A glutamate on a helix of the target, paired with arginines from the binder, marked a site that also offered nonpolar side chains and exposed loop backbone. The target was 2-hydroxy-6-oxo-6-phenylhexa-2,4-dienoic acid hydrolase (PcbD) from Archaeoglobaceae, possibly one domain of it, and the binder was a nanobody. All structures were computed, and each effect came from comparing predicted interfaces, not from measurement.

Target sequence: MKKIQAMRFGFFDSDGLKLRYFECGEGEPLILIHGLGDCIEGWTFQYDDFSKHFRVVALDLRGFGMSDVPESISVEDFARDVKNLIDHLGIERANLLGLSMGGVVCMEFYRQYPEMVKSLVLANTLHKLPDAGRAMFEQRLKLLESSPDMTQIAEFIAEMSIHQDRPELKELVKTIIRKNNKEFYTKVTAELGRINYEDLLPKIEVPTLVITAEFDVTTPPALGREIASLIPKCDIPN

Starting nanobody: QVQLVESGGGLVQAEGSLRLSCLVSGDIPTMPVLGWYRQAPGKQREFVARIVADIRIEYADSVRGRFTISKDNSKKTLYLQMGSLQPEDTAVYYCRLYQFVTYWGQGTQVTVSS

The two are predicted to dock like this:
Amino acid sequence: MKKIQAMRFGFFDSDGLKLRYFECGEGEPLILIHGLGDCIEGWTFQYDDFSKHFRVVALDLRGFGMSDVPESISVEDFARDVKNLIDHLGIERANLLGLSMGGVVCMEFYRQYPEMVKSLVLANTLHKLPDAGRAMFEQRLKLLESSPDMTQIAEFIAEMSIHQDRPELKELVKTIIRKNNKEFYTKVTAELGRINYEDLLPKIEVPTLVITAEFDVTTPPALGREIASLIPKCDIPN
Amino acid sequence: QVQLVESGGGLVQAEGSLRLSCLVSGDIPTMPVLGWYRQAPGKQREFVARIVADIRIEYADSVRGRFTISKDNSKKTLYLQMGSLQPEDTAVYYCRLYQFVTYWGQGTQVTVSS
């Protein structure tokens, strides 16, 4: 008996861009939406467990992984990538799980296509850039603008996100981030500084789970509690 | 620029205690990563403990429960309280500050006699 069943890689069209997707397992659709600088491979440790219960679908959003890189970006474009994937696969309603930037994409997806959402999982994410995070955001953007490539940003992300005793995970994260197109990554970073979904959250009518990490520096738990407080049918585990 | 000055090292008997200090001066960045590393004779520098952006504290497994990292922002000082010291803890201890660029102190010697 296979642990990961019905594995398939493919490509689909989204606004004339060729985007990569991956699927495994059977059952209710669960769409995995990666964070800034990540890709399908970022879910490697989740596929086995998730595919036991769901038809798991993941994509490389435009500009990431093996998907085509556009010249410009908005969060609306990312939501349309997810919409076009769901249509390509013949899915009518899906459960969406978004990590970090992927959570922002889930919120925008719900804004545009609420009828296509069965439930939301919003993990380590934000609905707006909090005042407390402004300084770090501005420093990240300056680092990107002054850097010739992704090397210093990859080091920064690994230092802030991965326990020092996990060097293999640090190297994996750095490898994924280093492969990004710096100019596009910078544009997306700037776009994320401008988002605000505060007005949307009270209008979300589907079951929603908010997941936080106690010691997350970039998206602290207090931010997840604020998101959860605004959404009517929301759980947030301890 | 940033400067790091360690103090508090010395010779101590096994099972003893020491507190290391690291004075941080200069243009200190917002939300730094501050930590302690050590290098024993003939070995590579290894992680001991760190504070990530005043939020997350991490310890190496070899020191968890025996060492405590802390800081005093008003004094711009990072501390390492070392208890239950063993000869294997003998090393040069270095203070590190990171945000995009790494800064190291000169190190302070800790020697634990059996």

Numbering is sequential along each chain. Target residues, such as that glutamate (target Glu159), are labelled as such; all others are the binder's. Each variant was built on the best design so far, the parent.

## Variant 1

Pro32Asn replaced a CDR1 proline that had no stable target contact. Predicted affinity rose, and this variant became the parent. Asn32 made no stable contact either, so any benefit was probably indirect, perhaps through loop shape.

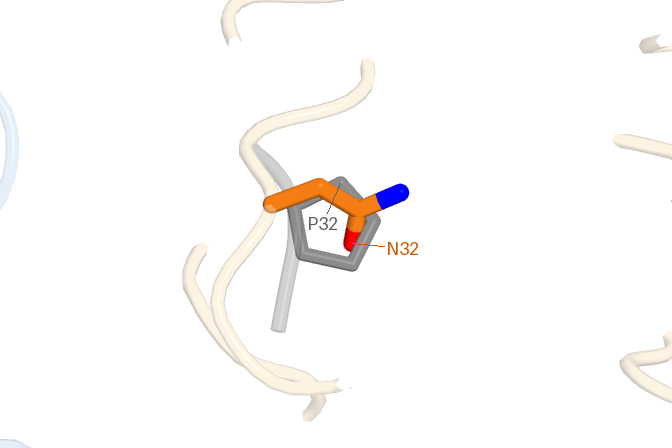
Pro32Asn, with the old side chain gray and the new orange; target residues, blue elsewhere, are too distant to appear. Only one of the repeated predictions is pictured each time, with dashes for its possible hydrogen bonds; the text counts only contacts that most of the models share.

## Variant 2

Pro29Gly+Arg56Tyr+Tyr98Lys altered CDR1, CDR2 and CDR3, respectively. Pro29 had grazed target Gln139, Arg56 had hydrogen-bonded to the backbone of target Met160 and Phe215, and Tyr98 had rested against target Phe156 and Glu159. The combination was predicted to be severely damaging. Tyr56 lay against target Phe215 and Val217 without the backbone bonds, a loss that may have outweighed Lys98's new salt bridge to target Glu155.

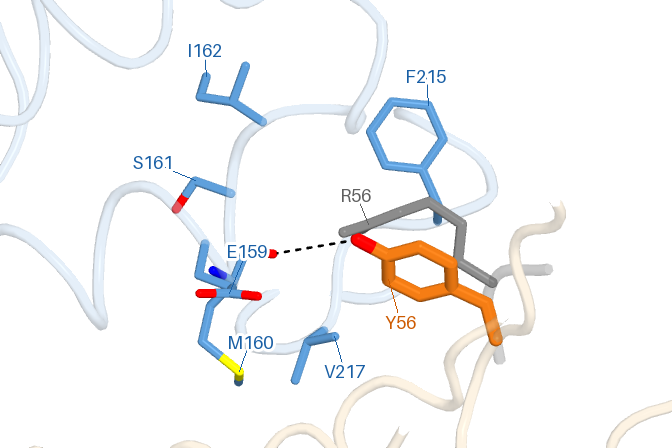
Arg56Tyr beside target Met160, Phe215 and Val217.

## Variant 3

Val33Ala shortened a CDR1 residue that had brushed target Glu159 and Met160. The swap was expected to hurt. Ala33 kept only a faint contact with target Met160, a small change that did not clearly explain the result.

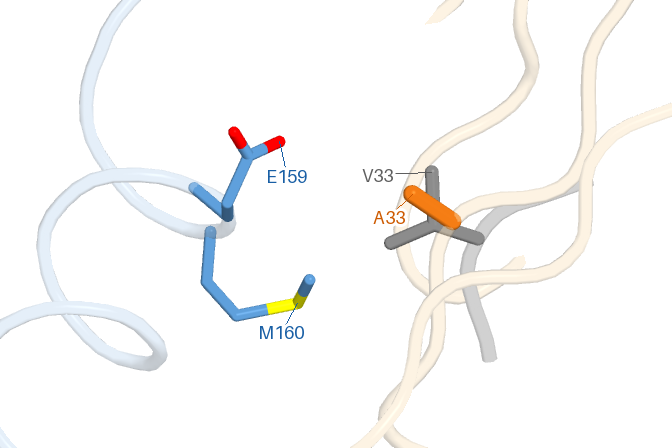
Val33Ala beside target Glu159 and Met160.

## Variant 4

Arg96Gln+Tyr98His+Phe100Leu changed CDR3, where Arg96 had formed a salt bridge with target Glu159, Tyr98 had met target Phe156 and Glu159, and Phe100 had contacted target Gln139, Leu143 and Phe156. Predicted affinity fell. His98 kept the tyrosine's partners, Leu100 shifted toward target Gln152 and Ile153, and neutral Gln96 lost the salt bridge, a plausible contributor.

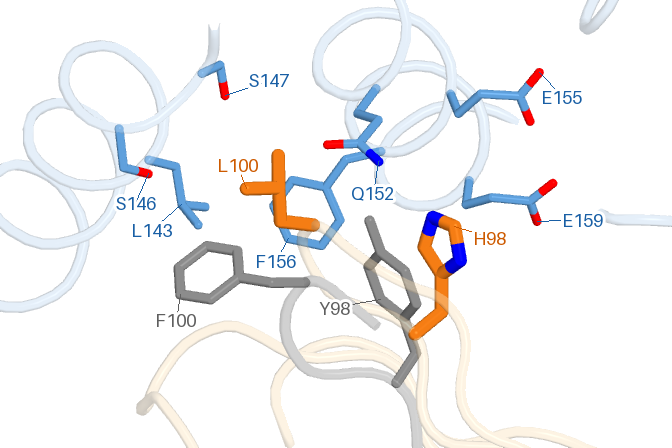
Phe100Leu and Tyr98His beside target Leu143, Gln152, Phe156 and Glu159.

## Variant 5

Met31Lys+Arg96Lys replaced a CDR1 methionine lying against target Met136 and Met160, and the arginine paired with target Glu159. The predicted effect was strongly negative. Lys31 retained only target Met136, and Lys96 made no stable contact. Positive charge alone apparently could not replace arginine's reach, and Lys31 may have been unwelcome near target Arg140.

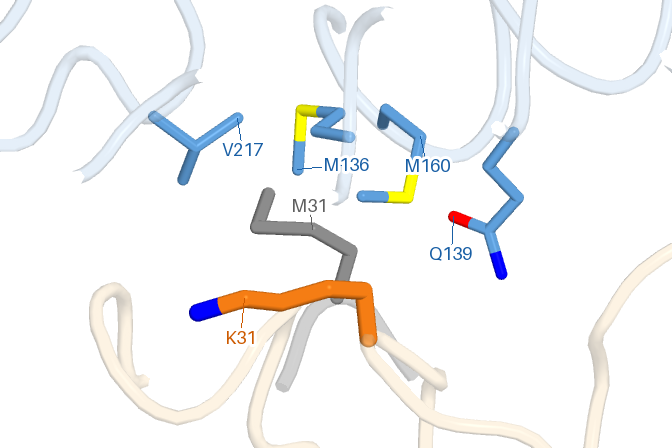
Met31Lys beside target Met136, Gln139 and Met160.

## Variant 6

Ile55Asp+Glu58Asp changed CDR2. Ile55 had covered target Phe215 and Val217, while Glu58 had touched target His163 and hydrogen-bonded to the backbone of target Gln164. Predicted affinity fell sharply, and no reliable binding arrangement emerged. Charged Asp55 probably suited the nonpolar patch poorly, and Asp58 may have been too short for the backbone bond.

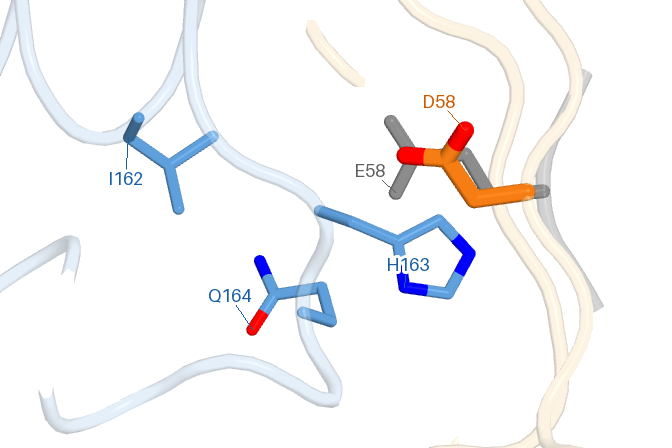
Glu58Asp beside target Ile162, His163 and Gln164.

## Variant 7

In Val52Gly+Ala53Ile+Phe100Leu, the original CDR2 residues had touched target Met160 and Val217, respectively, and Phe100 had met target Gln139, Leu143 and Phe156. The swaps were expected to hurt badly. The binder could not be placed with confidence, so a cavity at position 52 or crowding at 53 remained conjecture.

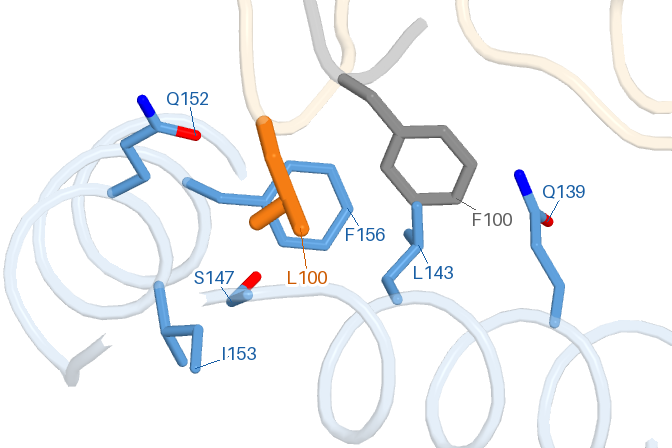
Phe100Leu beside target Gln139, Leu143 and Phe156.

## Variant 8

Arg56Trp+Tyr98Trp replaced the arginine bonded to the target backbone and the tyrosine against target Phe156 and Glu159. The pair was predicted to be highly damaging, leaving the binder's placement uncertain. The bulky rings may have fitted poorly, and tryptophan could hardly reproduce arginine's hydrogen bonding.

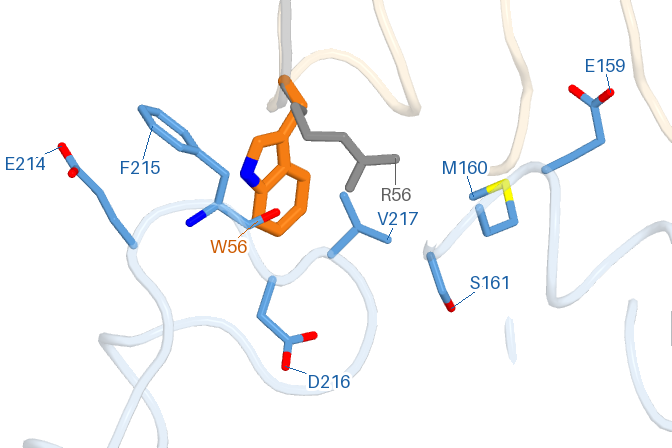
Arg56Trp, overlaid on the parent's pose, beside target Met160, Phe215 and Val217.

## Variant 9

Pro29Thr+Arg56Tyr+Tyr98Arg exchanged residues that had, in order, skimmed target Gln139, bonded to the target backbone, and contacted target Phe156 and Glu159. Predicted affinity fell steeply, with no dependable model of the complex. Loss of Arg56 and Tyr98, shared with variants 2 and 8, was a likely cause, although their roles could not be separated.

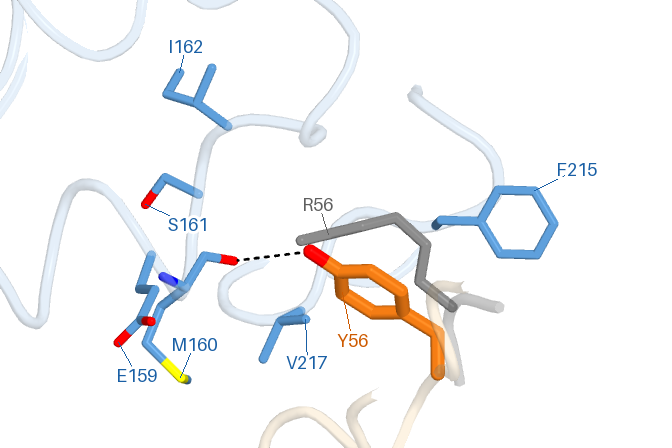
Arg56Tyr with target Met160, Ile162 and Phe215.

## Variant 10

Pro29Tyr+Met31Glu+Val33Ala changed CDR1, where Met31 had contacted target Met136 and Met160, Pro29 had grazed target Gln139, and Val33 had brushed target Glu159 and Met160. The set was predicted to be advantageous and became the parent.

Tyr29 settled against target Gln139. Glu31 kept the methionine's partners, added target Phe156, formed a salt bridge with target Arg140 and hydrogen-bonded through its backbone to target Gln139. Glutamate plausibly fitted because its methylene groups could line the nonpolar surface while its carboxylate met the arginine. Since Val33Ala alone had been unfavorable, the gain probably came from one or both of the other swaps.

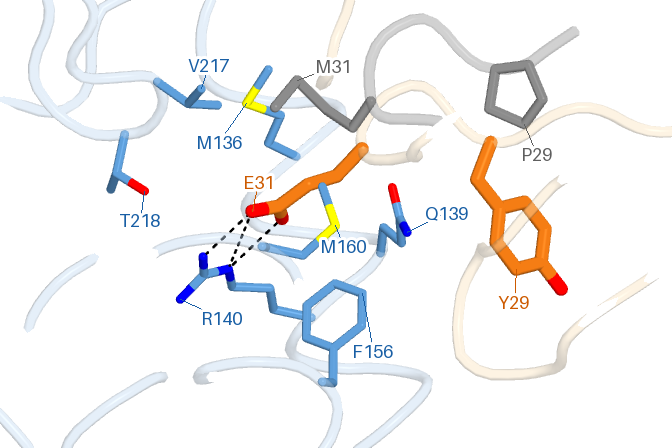
Met31Glu and Pro29Tyr beside target Met136, Gln139, Arg140, Phe156 and Met160.

## Variant 11

Glu58Tyr replaced the CDR2 glutamate that engaged target His163 and the backbone of target Gln164. The predicted effect was strongly negative, and the binder had no well-defined position. This single swap suggested that a large ring could not stand in for the flexible, hydrogen-bond-accepting side chain.

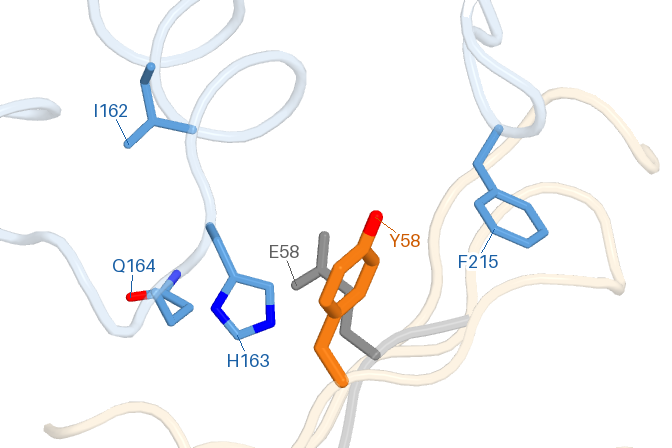
Glu58Tyr beside target His163, Gln164 and Phe215.

## Variant 12

Val52Trp+Arg56Phe+Glu58Thr altered CDR2. Val52 had touched target Met160, Arg56 had bonded to that residue's backbone and leaned on target Phe215, and Glu58 had engaged target His163 and Gln164. The variant was expected to hurt affinity greatly. No trustworthy pose emerged, but lost backbone bonds and crowding by tryptophan were plausible causes.

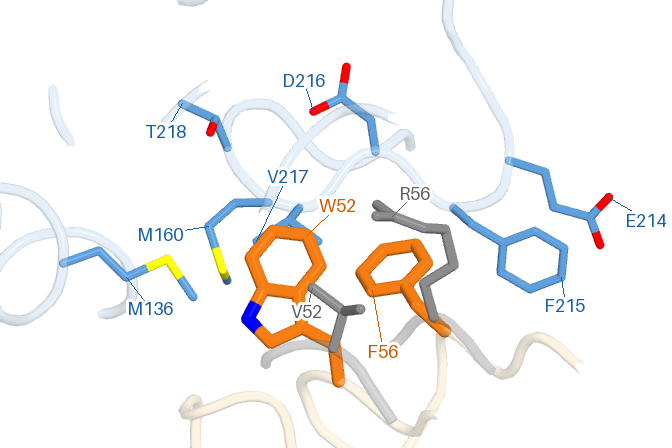
Arg56Phe and Val52Trp, overlaid on the parent's pose, beside target Met160, Phe215 and Val217.

## Variant 13

Glu31Met+Ile55Val removed the glutamate paired with target Arg140 and trimmed the isoleucine covering target Phe215 and Val217. Predicted affinity fell markedly. Neither new residue held a stable contact. Losing the salt bridge may have mattered, although the contacts did not explain why methionine, accommodated in earlier parents, now disengaged.

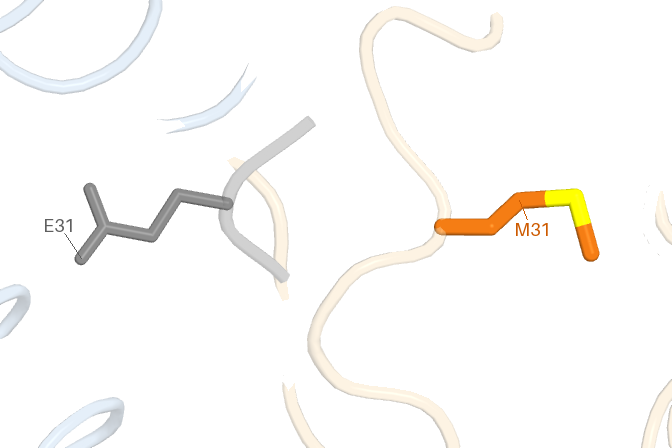
Glu31Met, with the parent overlaid on the variant's pose and no target residue near enough to draw.

## Variant 14

Ile55Val+Phe100Gly shortened the isoleucine on target Phe215 and Val217 and removed a CDR3 ring that had contacted target Leu143, Gln152, Ile153 and Phe156. The predicted effect was positive, and both swaps were kept. Val55 preserved the isoleucine's contacts, pointing to Glu31Met as the likelier liability in variant 13. Gly100 only grazed target Phe156, so the contacts did not account for the gain.

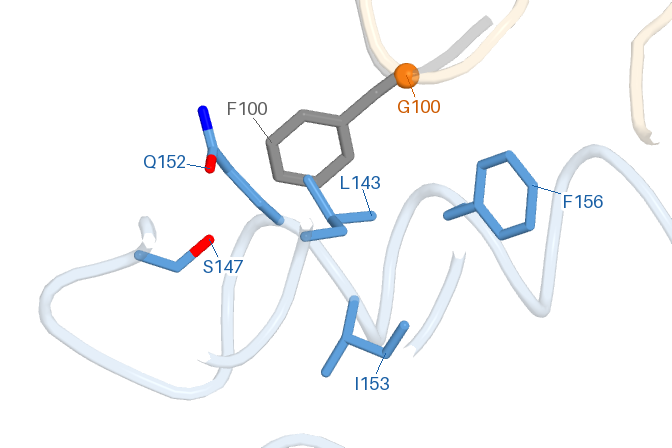
Phe100Gly beside target Leu143, Gln152, Ile153 and Phe156.

## The resulting interface

Variant 14 was the best overall, with predicted affinity far above the starting design's and a confidently modelled interface. It carried Pro29Tyr+Met31Glu+Pro32Asn+Val33Ala+Ile55Val+Phe100Gly.

Final sequence: QVQLVESGGGLVQAEGSLRLSCLVSGDIYTENALGWYRQAPGKQREFVARIVADVRIEYADSVRGRFTISKDNSKKTLYLQMGSLQPEDTAVYYCRLYQGVTYWGQGTQVTVSS

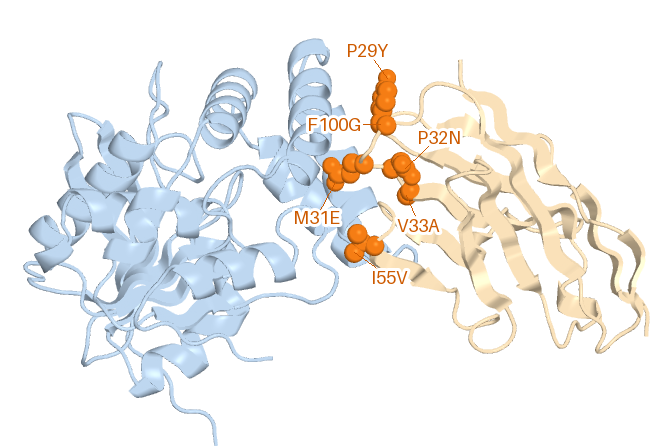
The final complex, with the target pale blue, the binder pale orange and side chains differing from the start as orange spheres.

The predictions favored complementary charges along the target's helices: Glu31 facing target Arg140, and Arg96 with the unvaried Arg50 facing target Glu159. They also favored long polar side chains reaching the target backbone, Arg56 at target Met160 and Glu58 at target Gln164. Packing came from valine or isoleucine at position 55 against target Phe215 and Val217, Tyr98 against target Phe156, and Tyr29 against target Gln139. Asparagine was preferred to proline at position 32, and position 100 needed no ring in the final setting.

The predictions argued against tyrosine at position 58 and, on evidence from combined swaps only, against aromatics at 56, lysine at 31, aspartate at 55, large size changes at 52 and 53, and replacing Arg96 or Tyr98.